Reshaping a nanobody's loops against an RmlD-like domain

The starting design is a nanobody that rests its CDR2 loop against a helix and the neighbouring strand residues of its target, an RmlD-like substrate binding domain-containing protein from Methylophilaceae. Every structure and outcome here is computed, and none comes from a measurement.

The target sequence: MKLDHFKHLFFVSSTRVYGQKTTKILSELDIAEPSDYGGEALMEAETVARQLKDKATILRLSGIYGPNRKRMIQLAQSNPGNWPATNNWSNRIHEEDAARFIVFLMKRIMMNESIEPLYLVTDGVPTKQYDVLTWIRNRLQLTTDTIELPILESGKQLQSVLLNQTGFVLKYPDFTYGYEAIID

The starting nanobody: QVQLVESGGGLVQAGGSLRLSCAASGYTSDISVLGWFRQAPGKEREGVAAMLVLFSFPLYADSVKGRFTISRDKGKNTVYLQMDSLKPEDTATYYCAAASGIIVGDFFDQWGQGTQVTVSS

In silico complex, binder last:
């Protein structure tokens, strides 16, 4: 098949490529510095996908959650002593919004509108994982009195600069909206 | 390598229903999209429905929306196309196709052999 008949490739990558240790808020405009085998493998795959030039778009997804991915709810229901040892920044995107964004980009291509070669697909509301867990636990009406915050914090904070510039509107703009819809 | 095998085609009267199946075997862990395409004689192949596997999200062509339903049996690596309210213009060879999010090249790089659907008036 010739590239002139080719539909657009959306390569699903991951924010795992951002391996640099930093307090800076990172976006699509920052150089990714992978620090593990998985992140390095994804960067290599992105490079191969980019050989299609304007026929490919890289989508770096943050943690996907939704009705089919309820790990955080199950963790919030568990004994808080089993929660992670660190209170890291976490980033997420609702599974429906990730799919909706792909469809949004497909419609722009079909209308001969330009799109960027790379998007960071995240809701843009970095939140510490203990804040997410505690919120879910409160929403489930379970006690939070015995929760001890870990002393050390790390993780990365992400912003979806190019995604926001498209005018795409998230159905679930932060984790409270997304988890409220799953719990209710 | 992924092998895709379609079944369930046949002859049906307008207004009737058929259910197509696509069994995927081999190296299926990298599949990110499973889709149905069709090609009528003398026409270009067109997309009918797709499943964004990672998101469990269905997509439909406008011509079939509301009449066709794509679904997936995760345990059997099988995708289905339920076709209701069939019209003679749905007559075509229907192909199952798969794509991975890592492969550079065509959006769909694995194709089945096709199953014929004929809708009589």
């Amino acid at each position: 098949m010739k590239l002139d008949h080719f539909k657009h490739l959306f390569f699903v990558s991951s924010t795992r490529v951002y391996g640099q240790k930093t307090t800076k808020i990172l976006s699509e405009l920052d150089i990714a510095e992978p620090s593990d085998y998985g992140g390095e493998a994804l960067m290599e795959a992105e490079t191969v996908a980019r050989q299609l030039k304007d026929k490919a778009t890289i989508l770096r997804l943050s943690g996907i959650y939704g009705p089919n991915r309820k790990r955080m709810i199950q963790l919030a229901q568990s004994n808080p002593g089993n929660w992670p040892a660190t209170n890291n920044w976490s980033n997420r995107i609702h599974e429906e919004d990730a799919a909706r964004f792909i469809v949004f980009l497909m419609k722009r291509i079909m209308m001969n509108e330009s799109i960027e070669p790379l998007y960071l697909v995240t809701d843009g509301v970095p939140t510490k994982q203990y804040d997410v867990l505690t919120w879910i636990r409160n929403r489930l009406q379970l006690t939070t009195d015995t929760i001890e915050l870990p002393i050390l914090e790390s993780g990365k904070q992400l912003q979806s600069v190019l995604l926001n510039q498209t005018g795409f509107v998230l159905k679930y703009p932060d984790f409270t909206y997304g988890y409220e819809a799953i719990i209710d | 390598q992924v092998q895709l095998v379609e079944s369930g085609g046949g002859l049906v009267q307008a207004g009737g229903s058929l259910r197509l199946s696509c069994a995927a075997s081999g190296y299926t862990s990298d599949i990110s999209v499973l889709g149905w395409f069709r090609q009528a004689p003398g026409k270009e192949r067109e997309g009918v429905a797709a499943m964004l596997v990672l998101f469990s999200f269905p997509l439909y062509a406008d011509s079939v929306k509301g009449r066709f339903t794509i679904s997936r049996d995760k345990g059997k690596n099988t995708v289905y196309l339920q076709m209701d309210s069939l019209k003679p213009e749905d007559t075509a060879t229907y192909y199952c196709a798969a794509a991975s999010g890592i492969i550079v090249g065509d959006f769909f790089d694995q194709w089945g052999q096709g199953t014929q659907v004929t809708v009589s008036s």

Residues are numbered sequentially along each chain, without an antibody scheme. Binder F55 sits in a largely hydrophobic patch formed by target L61, E95, A98, A99 and I102. Nearby, binder F57 lies against target A99 and V103, while binder L54 touches target I64 and hydrogen bonds through its backbone to target R69. Each round alters the parent sequence, meaning the best design so far.

Round 1 combines F57Y in CDR2 with F107L in CDR3, and the result is a better predicted binder. Tyrosine keeps the contacts with target A99 and V103 and also reaches E96 and R100, charged neighbours that may suit a ring with a polar tip. Binder F107 only grazes target K7 and H8, and its replacement has no lasting contact. Neither substitution can take the credit alone, and both enter the parent sequence.

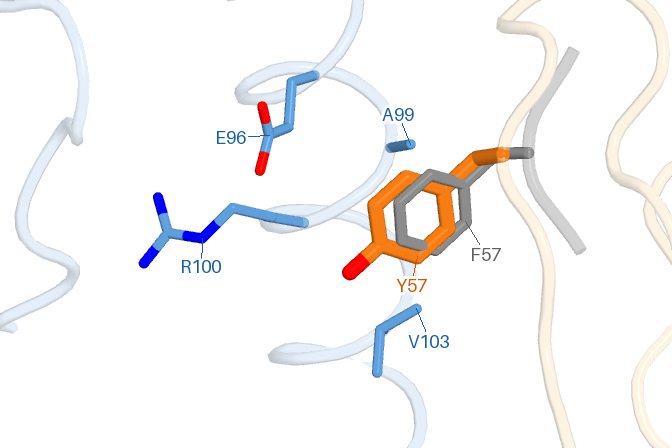
F57Y, with the old side chain in gray, the new one in orange, and target E96, A99, R100 and V103 in blue. These views use one predicted model apiece and draw its polar contacts as dashes; the discussion ignores those that don't recur across predictions.

Round 2 tries L54V, which is predicted to impair binding severely. In the parent, binder L54 now leans on target V12 and keeps its backbone hydrogen bond to target R69. With valine, the nanobody has no reliable placement. A shorter side chain that branches next to the backbone may fail to fill the same space.

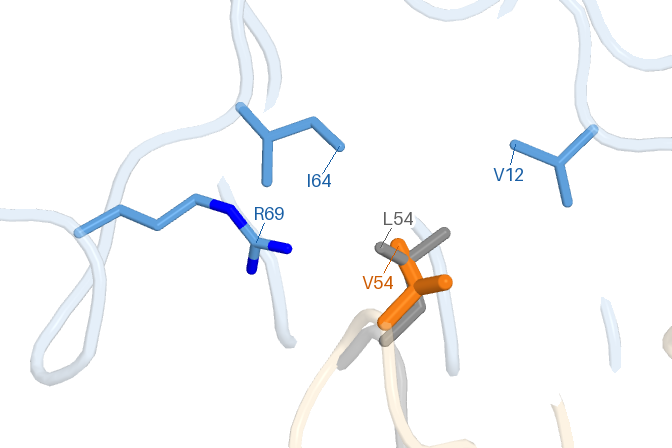
L54V beside target V12, I64 and R69.

In round 3, F55L gives a far poorer predicted binder. The original ring spans target L61, E95, A98, A99 and I102, whereas the leucine variant finds no convincing position. Since leucine is also hydrophobic, the patch probably needs the size or flat shape of phenylalanine.

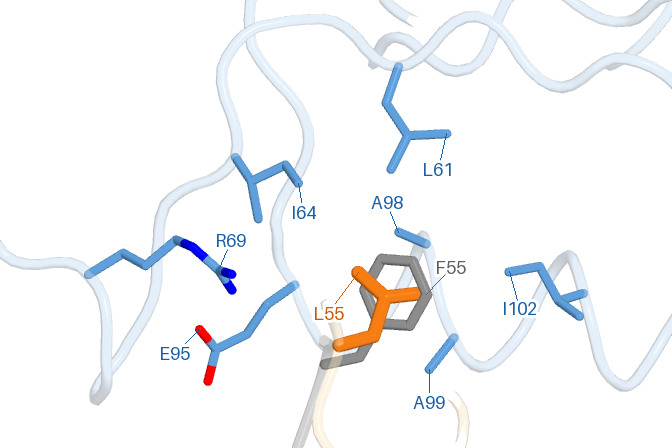
F55L among target L61, I64, R69, E95, A98, A99 and I102.

Round 4 makes V104D in CDR3, and the modelled interface deteriorates sharply. Binder V104 nestles among target L3, F6, F10 and M106 while its backbone pairs with that of target H8. Aspartate leaves no well-defined complex, plausibly because burying a charge among those nonpolar side chains is costly.

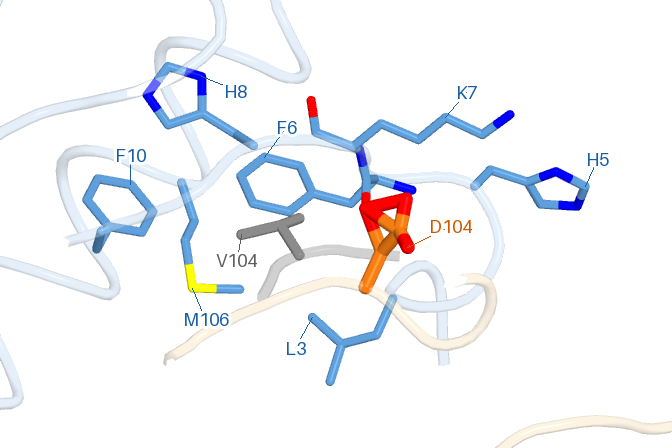
V104D with target L3, F6, H8, F10 and M106.

Round 5 pairs L59M with G105V, a combination expected to hurt. Binder L59 only brushes target V103, while methionine packs against both V103 and M1. Binder G105 skims target L3 and F6, while valine engages F6, F10 and M106 and pairs with the H8 backbone. Binder L52 and I103 gain contact with target I102 and F10 respectively, but binder V104 loses target M106. V105 seems to take over its neighbour's place, so the new contacts may reflect a less favorable loop arrangement. The parent stays.

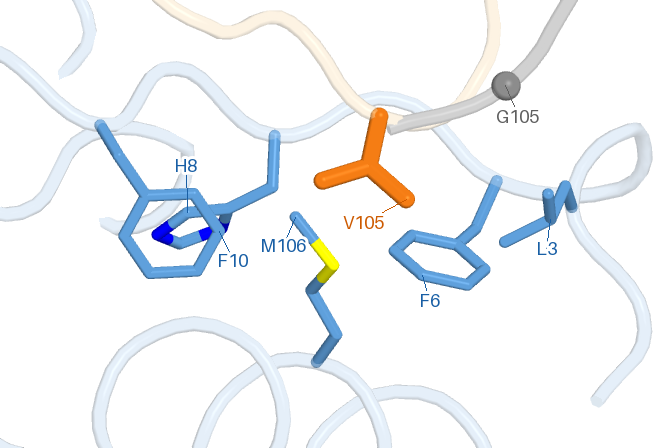
G105V with target L3, F6, H8, F10 and M106.

Round 6 introduces S56P and G105F, which together are predicted to impair binding greatly. The original residues make only glancing contacts, binder S56 with target N68 and binder G105 with target L3 and F6, yet the variant cannot be placed with confidence. Proline could distort CDR2, or phenylalanine could crowd CDR3.

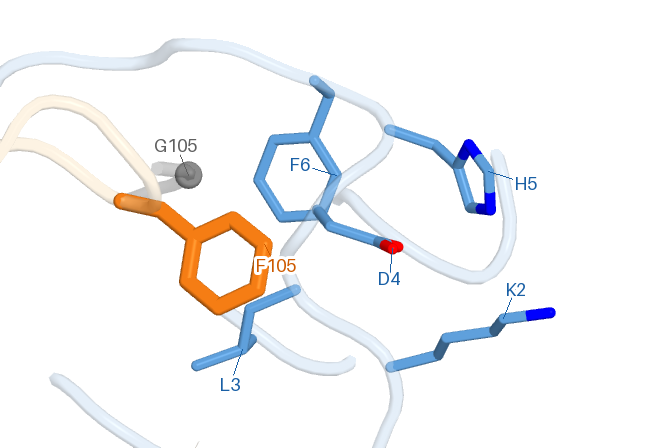
G105F laid onto the parent's pose, near target K2, L3, D4, H5 and F6.

In round 7, I102L leaves predicted binding about the same. Binder I102 pairs with the backbone of target F10 and packs against F10 and the target's own I102. Leucine touches target F10 and V12 without that hydrogen bond, and a salt bridge appears between binder D106 and target K7. The gains and losses may cancel, and the parent keeps isoleucine.

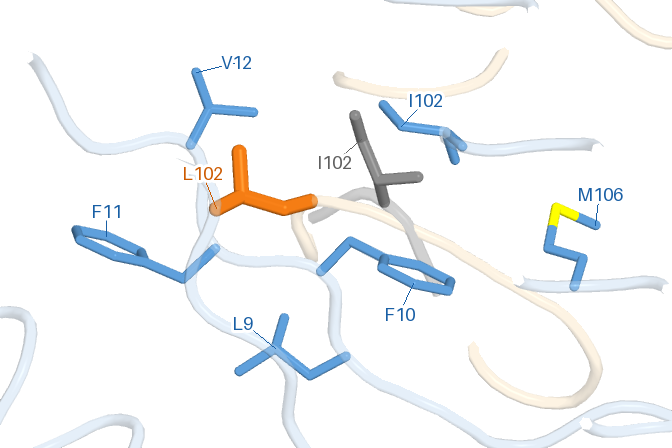
Binder I102L beside target F10, V12, I102 and M106.

Round 8 brings F55K together with I103A and yields a much poorer predicted binder. In the parent, binder F55 fills its patch by the helix and binder I103 rests on target L9. The variant has no dependable binding position. A charged lysine in place of the ring is a likely cause, given round 3, although this pairing cannot separate the two effects.

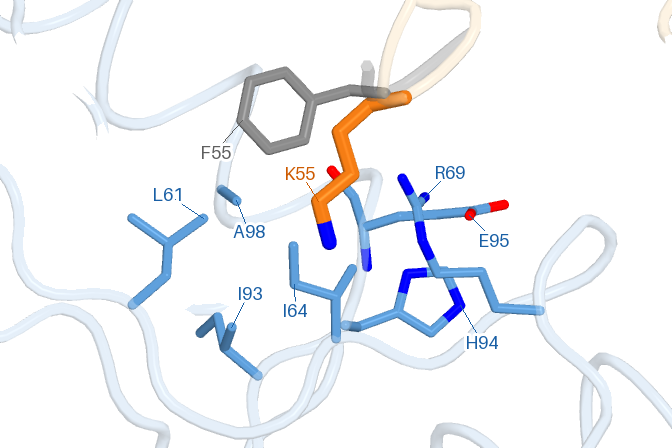
F55K laid onto the parent's pose, with target L61, I64, R69, E95 and A98.

With L54F in round 9, the modelled interface deteriorates. The backbone hydrogen bond to target R69 survives, but the side chain moves from target V12 to I64 and the nanobody shifts. Binder V104 trades target M106 for target L52, while binder L59 and F108 pick up target V103 and L3 respectively. The larger ring may be accommodated at the expense of the fit elsewhere, and leucine stays.

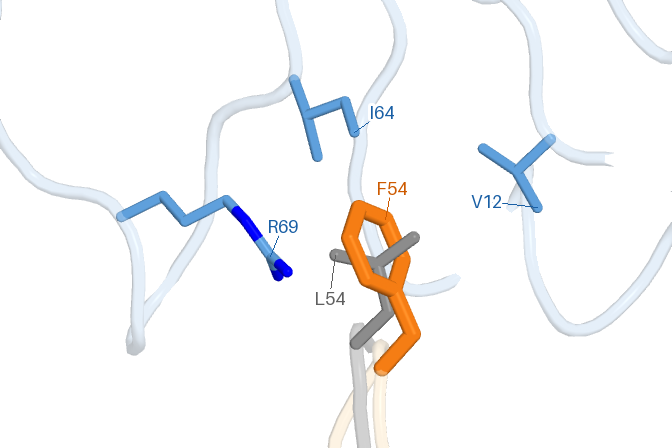
L54F beside target V12, I64 and R69.

Round 10 tests G105V alone, and it is expected to hurt. Valine packs against target F6, where glycine only lightly meets L3 and F6. That closer contact does not explain the loss. Perhaps the loop relies on glycine's small size or backbone freedom, which would also fit rounds 5 and 6.

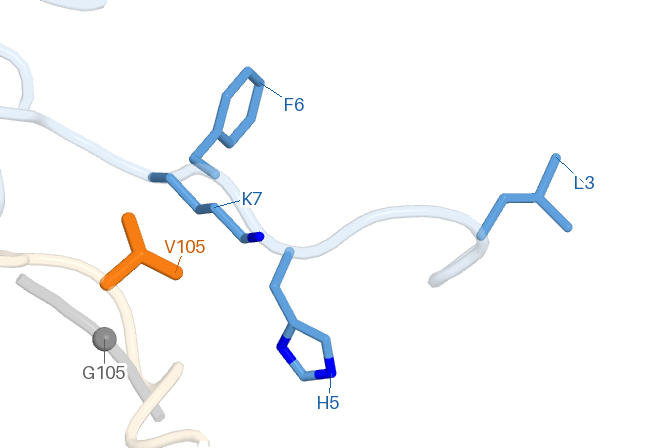
G105V near target L3, H5, F6 and K7.

Round 11 combines Y57L and G105I, making a far poorer predicted binder. Binder Y57 had covered target E96, A99, R100 and V103, with binder G105 just reaching target L3 and F6, and now no credible complex forms. Isoleucine may share valine's difficulty at position 105, and losing the aromatic ring may add to it.

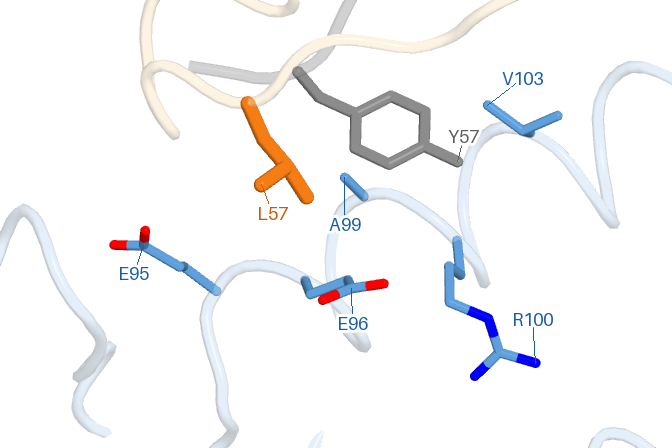
Y57L against target E95, E96, A99, R100 and V103.

In round 12, Y57Q and I102Q are predicted to impair binding heavily. Flexible, polar glutamines replace both the ring on the target helix and the isoleucine against target F10 and I102, and the nanobody's placement becomes uncertain. Lost hydrophobic packing is a reasonable explanation, though either site could be responsible.

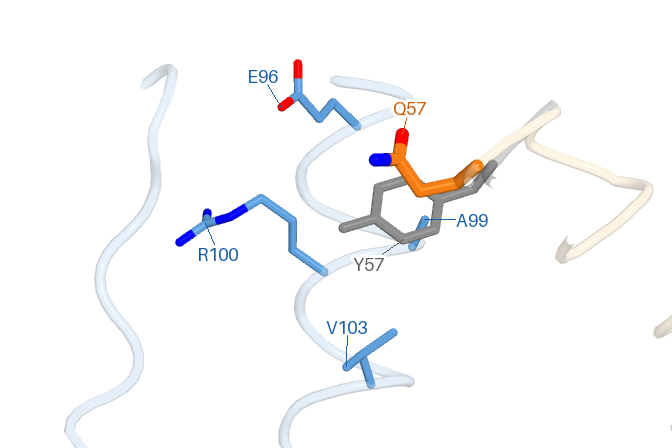
Y57Q against target E96, A99, R100 and V103.

Round 13 makes L52K and F55P, and the modelled interface deteriorates drastically. Binder L52 has only marginal contact with target A99, whereas binder F55 is well seated between helix and strand. No trustworthy arrangement emerges for the variant. Proline removes the ring and constrains the backbone, which is probably enough, but the added charge may contribute.

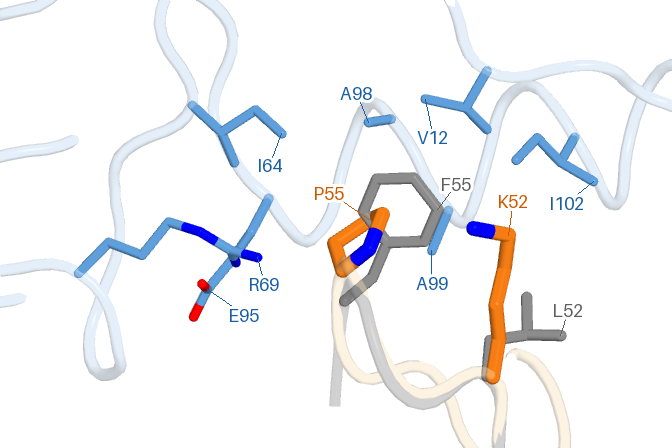
F55P and L52K laid onto the parent's pose, with target V12, I64, R69, E95, A98, A99 and I102.

Round 14 tries G101F, which is predicted to improve binding greatly. Glycine has no persistent target contact here, while phenylalanine lies against target L9. The nanobody shifts, bringing binder L54 onto target I64 and letting binder V104 pack against target K7 and hydrogen bond to its backbone. The ring appears to cover more hydrophobic surface and help CDR3 settle along the target strand. F101 joins the parent sequence.

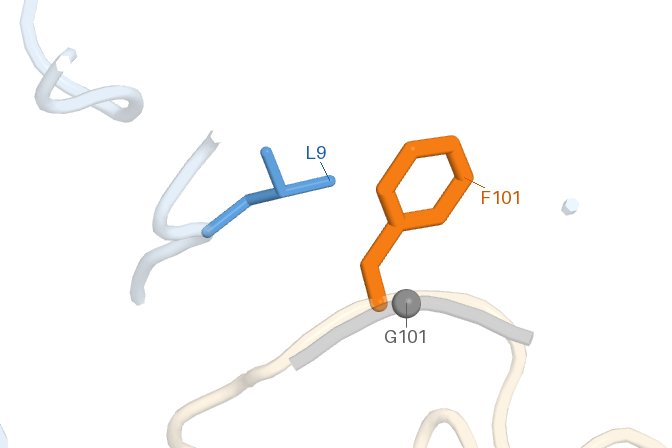
G101F beside target L9.

Round 15 pairs L54H with I103L, and the result is a poorer predicted binder. Histidine keeps the backbone hydrogen bond to target R69 but moves from target I64 to V12, while binder F55 picks up I64. Leucine at binder position 103 touches target L9 just as isoleucine does. A polar ring may be less suited to the nonpolar surroundings of position 54, though neither substitution is tested alone. Both are dropped.

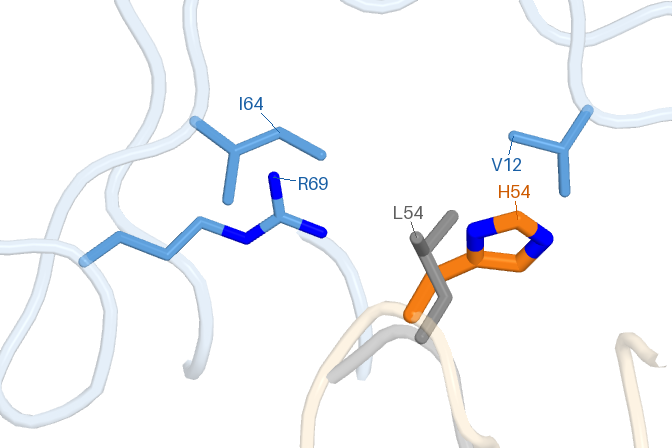
L54H beside target V12, I64 and R69.

In round 16, I103A on its own is expected to help. Isoleucine packs against target L9, whereas alanine only brushes F6, H8, L9, F10 and M106. Binder L107 gains contact with target L3, and binder V104 stops packing on target H8. These contacts do not clearly explain the gain, but with binder F101 already on L9, a smaller neighbour may let the loop sit more comfortably. The substitution is kept. It also points toward F55K as the trouble in round 8, although that round had a different parent.

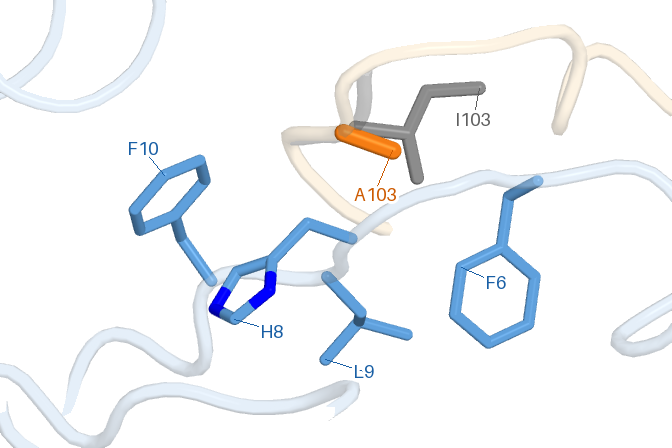
I103A with target F6, H8, L9 and F10.

The best design overall carries F57Y, G101F, I103A and F107L. It is a far better predicted binder than the starting nanobody, with a confidently modelled interface.

Its sequence: QVQLVESGGGLVQAGGSLRLSCAASGYTSDISVLGWFRQAPGKEREGVAAMLVLFSYPLYADSVKGRFTISRDKGKNTVYLQMDSLKPEDTATYYCAAASFIAVGDLFDQWGQGTQVTVSS

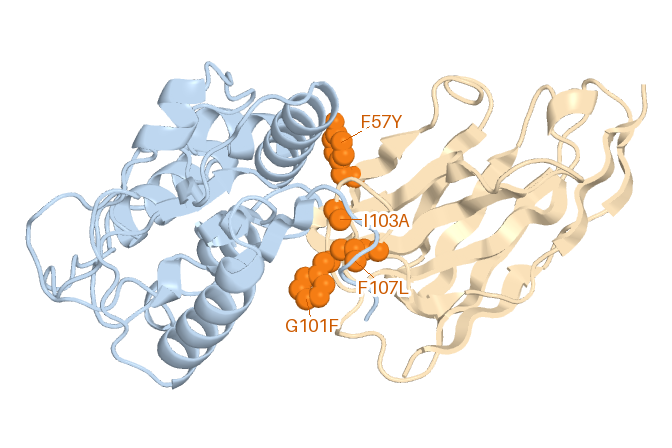
The whole final complex, with the target in pale blue, the binder in pale orange and the side chains that differ from the start as orange spheres.

For this target, the predictions favor a binder that combines hydrophobic packing on the helix with backbone pairing along the strand near the N terminus. In CDR2, they favor phenylalanine at position 55, seated among target L61, E95, A98, A99 and I102. Leucine is the preferred residue of those tried at 54, where it meets target I64 and hydrogen bonds through its backbone to R69. At 57, an aromatic ring suits the surface of target A99, R100 and V103, although tyrosine's advantage is only seen together with F107L.

In CDR3, the predictions favor phenylalanine at 101 against target M1 and L9, isoleucine or leucine at 102 against target F10, and, alongside F101, a small alanine at 103. A nonpolar valine at 104 pairs with the backbone of target K7 and H8 and packs against K7, M106 and I109. Glycine is preferred at 105, and leucine at 107 ends up covering target L3, F6 and L9.

The predictions argue against removing the ring at binder position 55, placing an acidic residue at 104, swapping leucine for valine or a ring at 54, or adding bulk at 105. More contact is not always better in these models: filling out the glycine at 101 is expected to help greatly, while filling out the one at 105 is expected to hurt.